# Tuning a nanobody against a Micromonospora protein

The target is a Rho termination factor-like N-terminal domain-containing protein from Micromonospora, possibly just one domain of it. Every structure and binding outcome here is computed; nothing has been measured.

Target sequence: MNGRDATADAVDRLATMASRAEGTAYLSPWPLRDLRELAAELGLRGVGALRKAELVERLVEHTIGYRLTSTALRRR

Starting nanobody: QLQLVESGGGLVQPGGSLRLSCEASGFNFRIIIDYWYRQAPGKQRELVAFITSRGTIKYADSVKGRFTISRDNAKNTVYLQMNSLRPEDTAIYYCAKVAIVDGPLGKYWGKGTPVTVSS

Residues are numbered sequentially along each chain, without an antibody numbering scheme.

The starting nanobody sits against a mostly helical surface. Its CDR1 loop lays Ile32 and Ile33 against target Val11, while Tyr35 hydrogen-bonds to target Asp12. In CDR2, Arg54 forms a salt bridge with target Glu41. CDR3 places Leu105 among target Leu14, Ala15, Leu42 and Thr63, and pairs Lys107 with target Asp12.

Each mutant makes replacements in the nanobody, building on the best design so far, and is compared with that design.

## 1. Asp102Gly

Asp102 in CDR3 has no consistent contact with the target. What does removing its side chain do?

Prediction: Binding is essentially unchanged, and the starting design stays. Gly102 only grazes target Tyr66, so the acidic side chain probably contributes little.

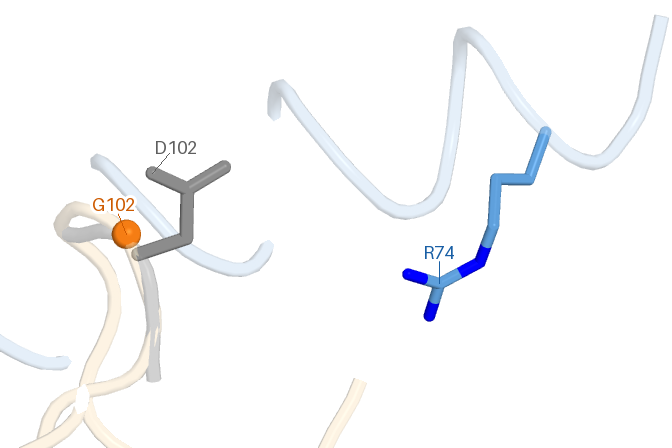
Asp102Gly near target Arg74, with the old side chain in gray, the new residue in orange and target residues in blue. The close-ups each come from a single predicted structure, whose polar contacts are dashed; only those that persist from model to model count as bonds in the text.

## 2. Ile100Leu, Pro104Tyr, Leu105Phe

In CDR3, Ile100 brushes target Leu42, Pro104 rests on target Tyr66 and Arg67, and Leu105 occupies its largely nonpolar patch. How do a leucine and two aromatic rings compare?

Prediction: The effect is neutral, and none is kept. Leu100 remains peripheral, Tyr104 meets target Ser70 instead, and Phe105 gains target Val11 but loses Leu14 and a backbone hydrogen bond to Arg67. Gains and losses may cancel.

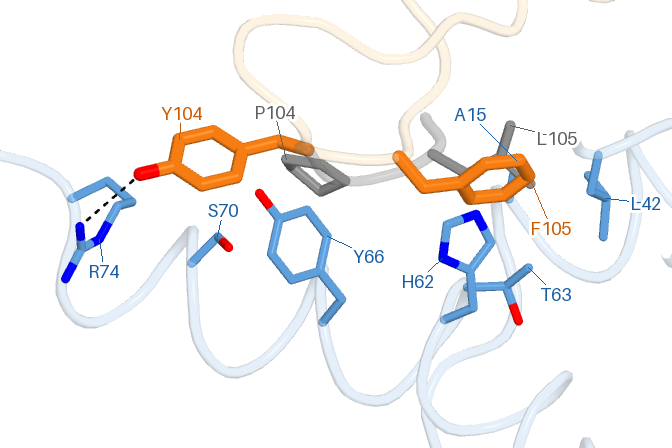
Leu105Phe and Pro104Tyr with target Ala15, Leu42, Thr63, Tyr66 and Ser70.

## 3. Thr52Asn, Arg54Pro, Val98Leu

In CDR2, Thr52 skims target Ala8 and Glu41, and Arg54 pairs with that glutamate. CDR3's Val98 sits against target Val11 and Ala15. What if all three change?

Prediction: The mutant is strongly disfavored, with no reliable binding pose. Proline cannot form the salt bridge and leucine may crowd position 98, but their effects cannot be separated.

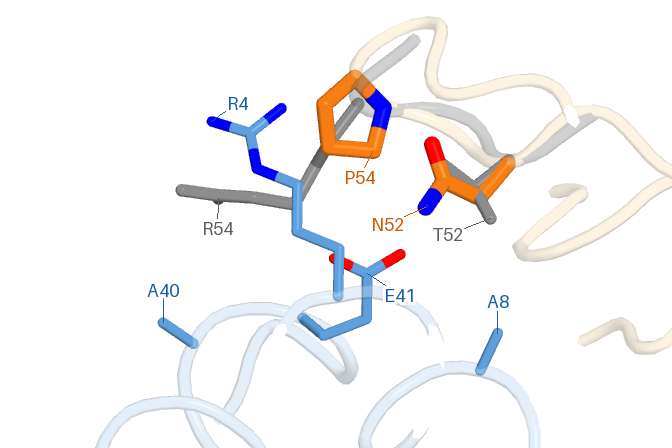
Arg54Pro and Thr52Asn, overlaid on the earlier pose, with target Arg4, Ala8 and Glu41.

## 4. Val98His

Val98 faces two nonpolar target residues, Val11 and Ala15. How does histidine fare there?

Prediction: This replacement is expected to hurt badly, and the nanobody can no longer be placed with confidence. A larger, polar ring probably fits poorly against this hydrophobic spot.

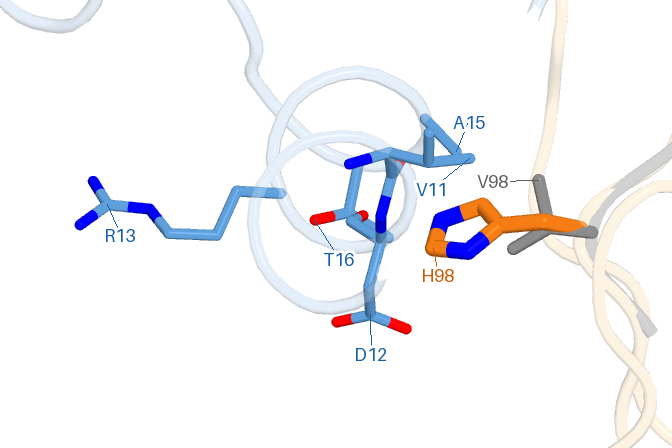
Val98His, overlaid on the earlier pose, with target Val11, Asp12 and Ala15.

## 5. Ile100Leu, Pro104Val, Gly106Asp

Ile100 and Gly106 lightly touch target Leu42 and Ala15, respectively, while Pro104 leans on target Tyr66 and Arg67. What comes of this CDR3 combination?

Prediction: It is a better predicted binder and becomes the best design so far. Val104 adds target Ser70 to proline's contacts, Asp106 lies against target Arg67, and Leu100 stays marginal. Binder Arg30 loses its hydrogen bond to the backbone of target Leu42. Broader packing or an acid beside arginine could help, though no replacement can be credited alone.

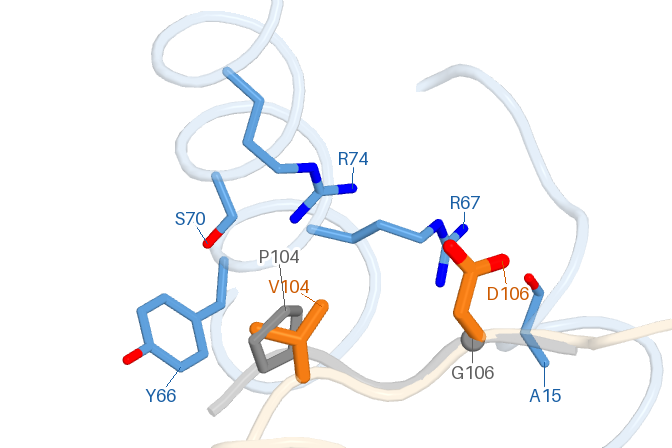
Pro104Val and Gly106Asp with target Ala15, Tyr66, Arg67 and Ser70.

## 6. Arg30Lys, Leu100Gly, Asp106Pro

Arg30 in CDR1 now skims target Glu41, Leu42 and Gly43. Leu100 brushes target Leu42, and Asp106 contacts target Arg67. What do lysine, glycine and proline bring?

Prediction: Together they greatly destabilize the modelled complex, leaving no trustworthy pose. Glycine loosens a backbone and proline restricts it, so an altered CDR3 shape is plausible.

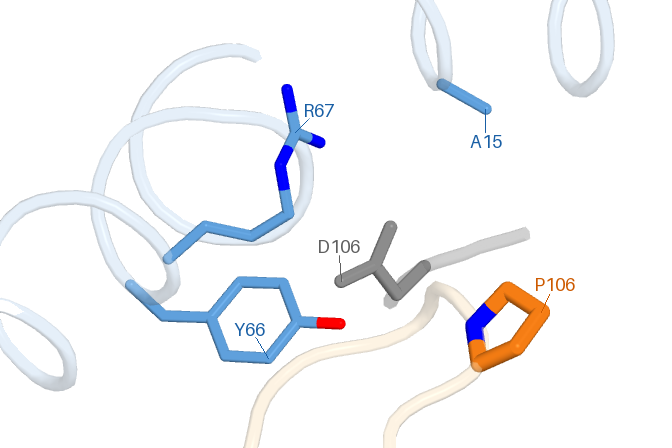
Asp106Pro with target Ala15, Tyr66 and Arg67.

## 7. Val98Ile

In the best design so far, Val98 rests on target Ala15. What difference does one more carbon make?

Prediction: The mutant is a poorer predicted binder. Ile98 reaches target Val11 and Asp12 as well, and binder Arg30 regains its hydrogen bond. However, Val104 loses target Tyr66 and Leu105 loses target Leu14, suggesting that the extra bulk nudges CDR3 out of place.

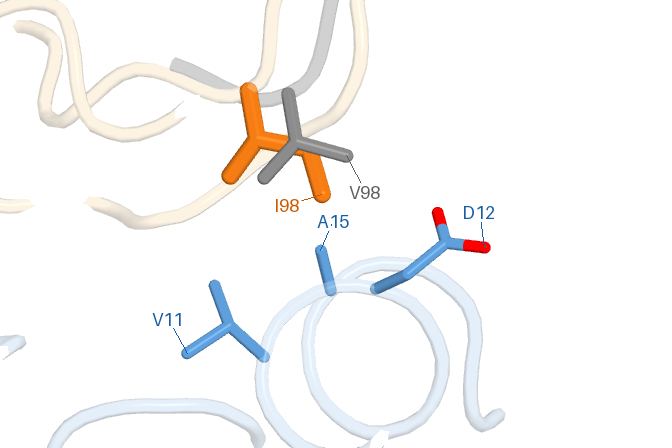
Val98Ile with target Val11, Asp12 and Ala15.

## 8. Ile32Glu, Ser53Lys, Lys107Ile

Ile32 lies against target Glu41, to which CDR2's Ser53 hydrogen-bonds. Lys107 pairs with target Asp12 and touches Thr16. What happens when the charges are rearranged?

Prediction: The effect is strongly negative, and no dependable pose emerges. Glu32 may repel target Glu41, and Ile107 cannot make a salt bridge, but any of the three could contribute.

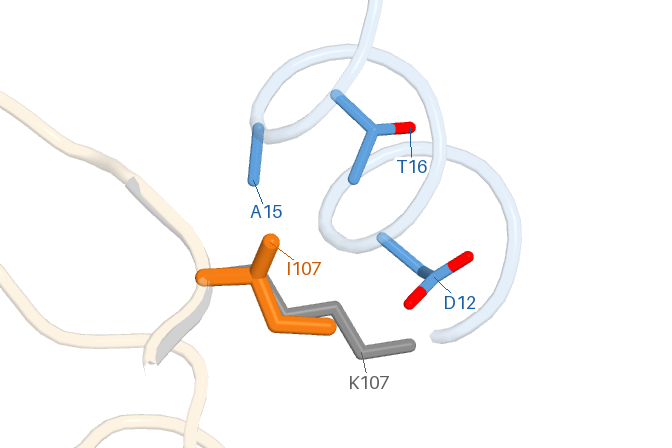
Lys107Ile, overlaid on the earlier pose, with target Asp12, Ala15 and Thr16.

## 9. Asn28Gly, Val104Thr, Asp106Gly

Asn28 in CDR1 has no lasting target contact. Val104 covers target Tyr66, Arg67 and Ser70, and Asp106 touches the same arginine. How do two glycines and a threonine fare?

Prediction: The calculation heavily disfavors them. Gly28 remains uninvolved, Thr104 loses target Ser70, and Gly106 trades target Arg67 for a faint touch on Ala15. These modest contact changes do not explain so large a drop.

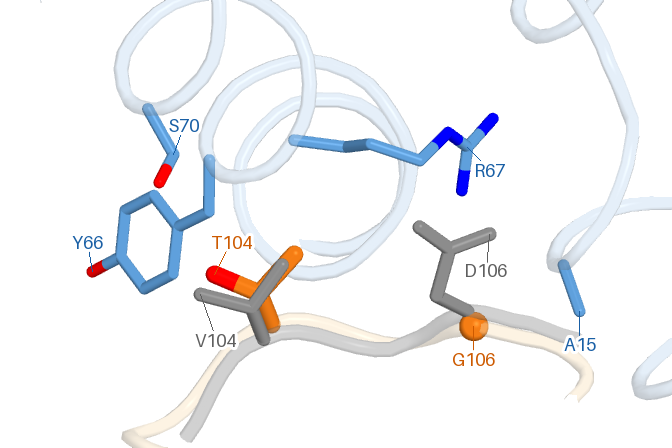
Val104Thr and Asp106Gly with target Ala15, Tyr66, Arg67 and Ser70.

## 10. Ile33Leu, Leu105Asp, Lys107His

Ile33 contacts target Ala8 and Val11, Leu105 nestles by target Leu14 and Leu42, and Lys107 pairs with target Asp12. What follows from replacing all three?

Prediction: This is a far poorer predicted binder, whose placement is uncertain. Burying an acid in a nonpolar patch is probably costly, and mostly uncharged histidine is an unlikely substitute for lysine.

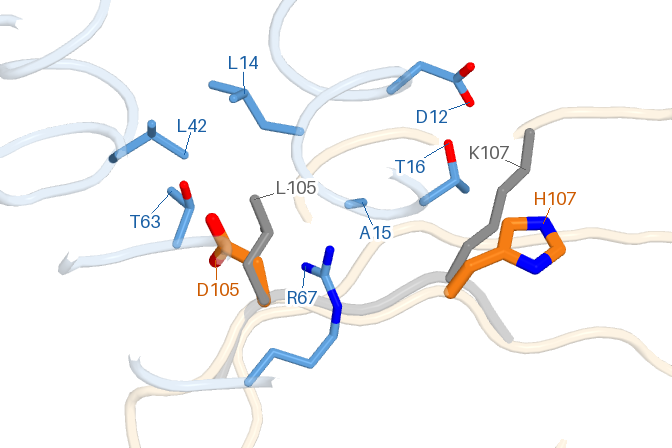
Leu105Asp and Lys107His, overlaid on the earlier pose, with target Asp12, Leu14, Ala15 and Leu42.

## 11. Arg30Lys, Tyr35Phe, Arg54Ala

Arg30 grazes the target around Leu42, and Tyr35 hydrogen-bonds to target Asp12. Arg54 forms salt bridges with target Glu37 and Glu41, close to target Arg4. How much do these polar groups matter?

Prediction: Binding barely changes, and the replacements are not carried forward. Lys30 has no stable contact, Phe35 still rests on target Asp12, and Ala54 just reaches target Glu41. Relief from repulsion by target Arg4 may offset the lost bonds, or those bonds may be worth little.

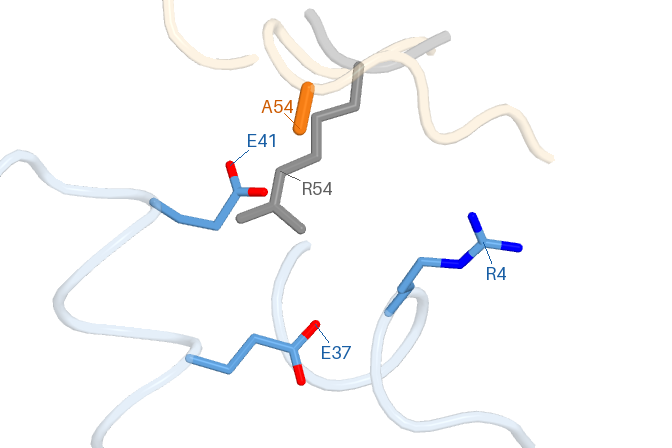
Arg54Ala with target Arg4, Glu37 and Glu41.

## 12. Phe50Ala, Val104His, Leu105Arg

Phe50 in CDR2 covers target Ala8, Val104 lies along target Tyr66, Arg67 and Ser70, and Leu105 sits by target Leu14 and Leu42. What if these hydrophobic side chains are exchanged?

Prediction: The combination is expected to hurt severely and yields no credible pose. Lost nonpolar packing and a charge at position 105 are likely contributors, though neither is isolated.

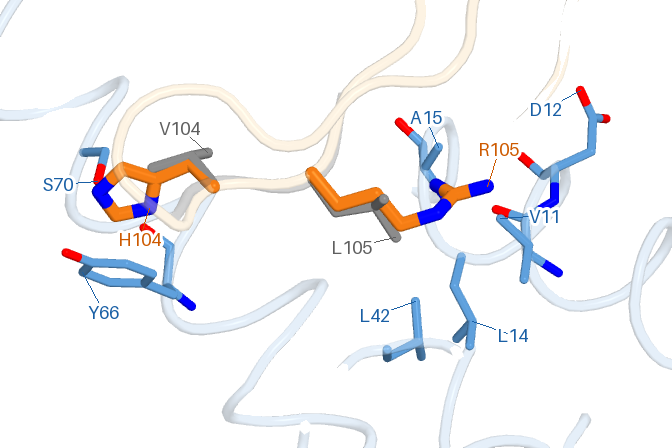
Leu105Arg and Val104His, overlaid on the earlier pose, with target Leu14, Leu42, Tyr66 and Ser70.

## 13. Thr56Arg

Thr56 in CDR2 makes only glancing contact with target Arg4. What does a long, positive side chain do here?

Prediction: The replacement is predicted to stabilize the complex and joins the best design so far. Arg56 forms salt bridges with target Asp5 and Glu41. Binder Ile32 and Ser53 give up their packing and hydrogen bond with that glutamate, while Arg54 no longer sits close to target Arg4. Reaching both acids probably outweighs the losses.

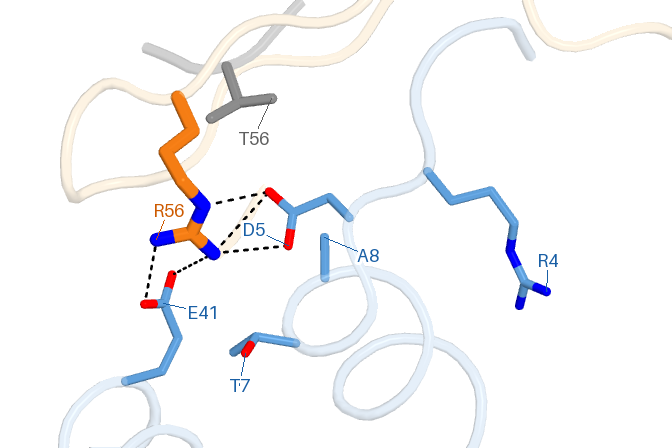
Thr56Arg with target Arg4, Asp5 and Glu41.

## 14. Leu105Asp

Leu105 contacts target Leu14, Ala15, Leu42 and Thr63, with a backbone hydrogen bond to Arg67. What does aspartate do on its own?

Prediction: It is sharply disfavored, and no convincing pose remains. The likely cause is the cost of stripping water from a charge to place it among nonpolar groups. This replacement could suffice to explain mutant 10.

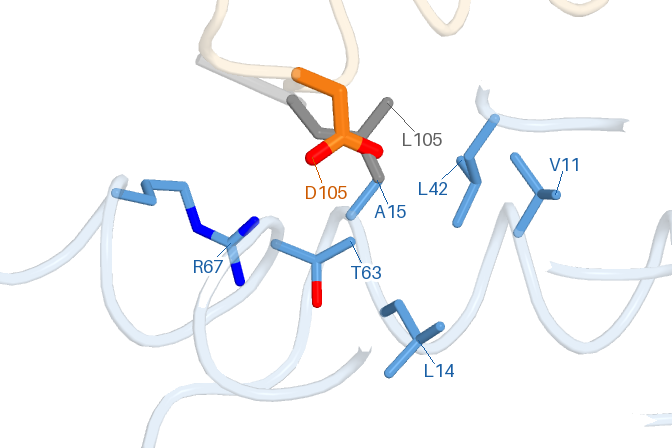
Leu105Asp, overlaid on the earlier pose, with target Leu14, Ala15, Leu42 and Thr63.

## 15. Asp106Gly

Asp106 rests against target Arg67. What happens when it alone returns to glycine?

Prediction: The calculation has no clear preference, so Asp106 stays. Gly106 merely brushes target Ala15, and Lys107 loses contact with target Thr16. Aspartate seems dispensable here, which points tentatively to position 104 in mutants 5 and 9.

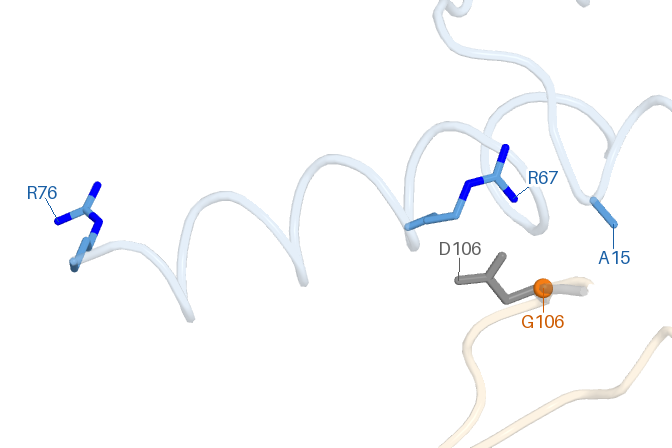
Asp106Gly with target Ala15, Arg67 and Arg76.

## 16. Leu105Ile

Leu105 spans target Leu14, Ala15, Leu42 and Thr63. How does its isomer compare?

Prediction: The effect is large and negative. Ile105 keeps target Ala15 and the backbone hydrogen bond to Arg67 but loses the rest of the patch. New CDR2 contacts, including a salt bridge from Arg56 to target Glu37, do not compensate. Branching nearer the backbone probably gives isoleucine the wrong shape to reach in.

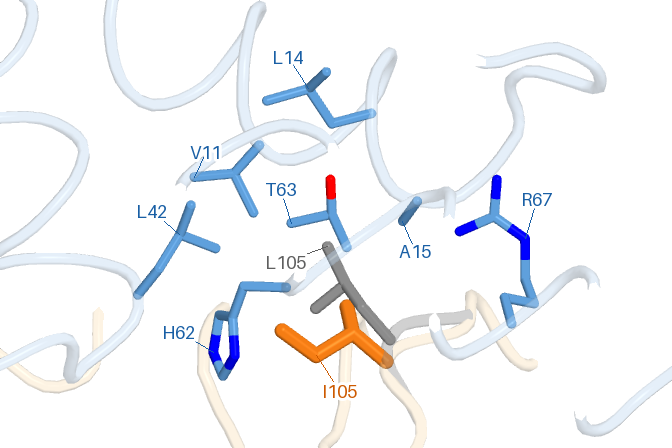
Leu105Ile with target Leu14, Ala15, Leu42, Thr63 and Arg67.

## What this target wants

The best design overall is mutant 13, carrying Thr56Arg, Ile100Leu, Pro104Val and Gly106Asp. It is a far better predicted binder than the start, with an interface modelled at moderate confidence.

Final nanobody: QLQLVESGGGLVQPGGSLRLSCEASGFNFRIIIDYWYRQAPGKQRELVAFITSRGRIKYADSVKGRFTISRDNAKNTVYLQMNSLRPEDTAIYYCAKVALVDGVLDKYWGKGTPVTVSS

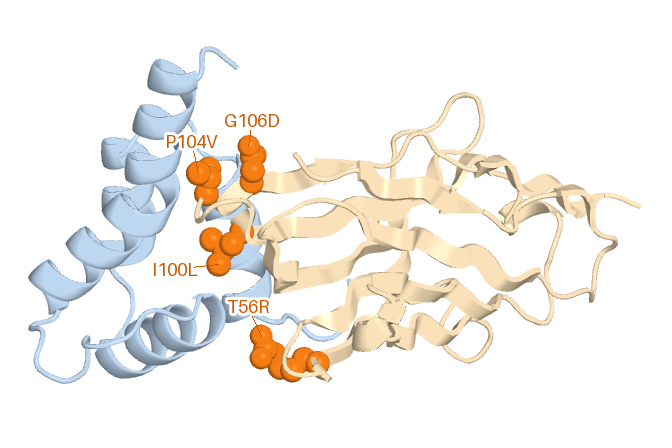
The final complex, with the target in pale blue, the nanobody in pale orange and side chains that differ from the start as orange spheres.

The predictions favor a closely fitted hydrophobic center: leucine at binder position 105 against target Leu14, Ala15, Leu42 and Thr63, and compact valine at 98 against target Val11 and Ala15. Binder Ile32, Ile33 and Phe50 extend the packing over target Ala8 and Val11, and Val104 covers target Tyr66 and Arg67, though none of these four is tested alone.

Around that center, the favored design meets target acids with positive side chains. Arg56, bridging target Asp5 and Glu41, has the clearest support. Lys107 opposite target Asp12 looks worth keeping, on evidence from combined replacements only. Binder positions 30, 35, 54, 102 and 106 appear more forgiving.

The calculations argue against charge or isoleucine at binder position 105 and against extra bulk at 98. At both positions, predicted binding depends on the side chain's shape as well as its hydrophobicity.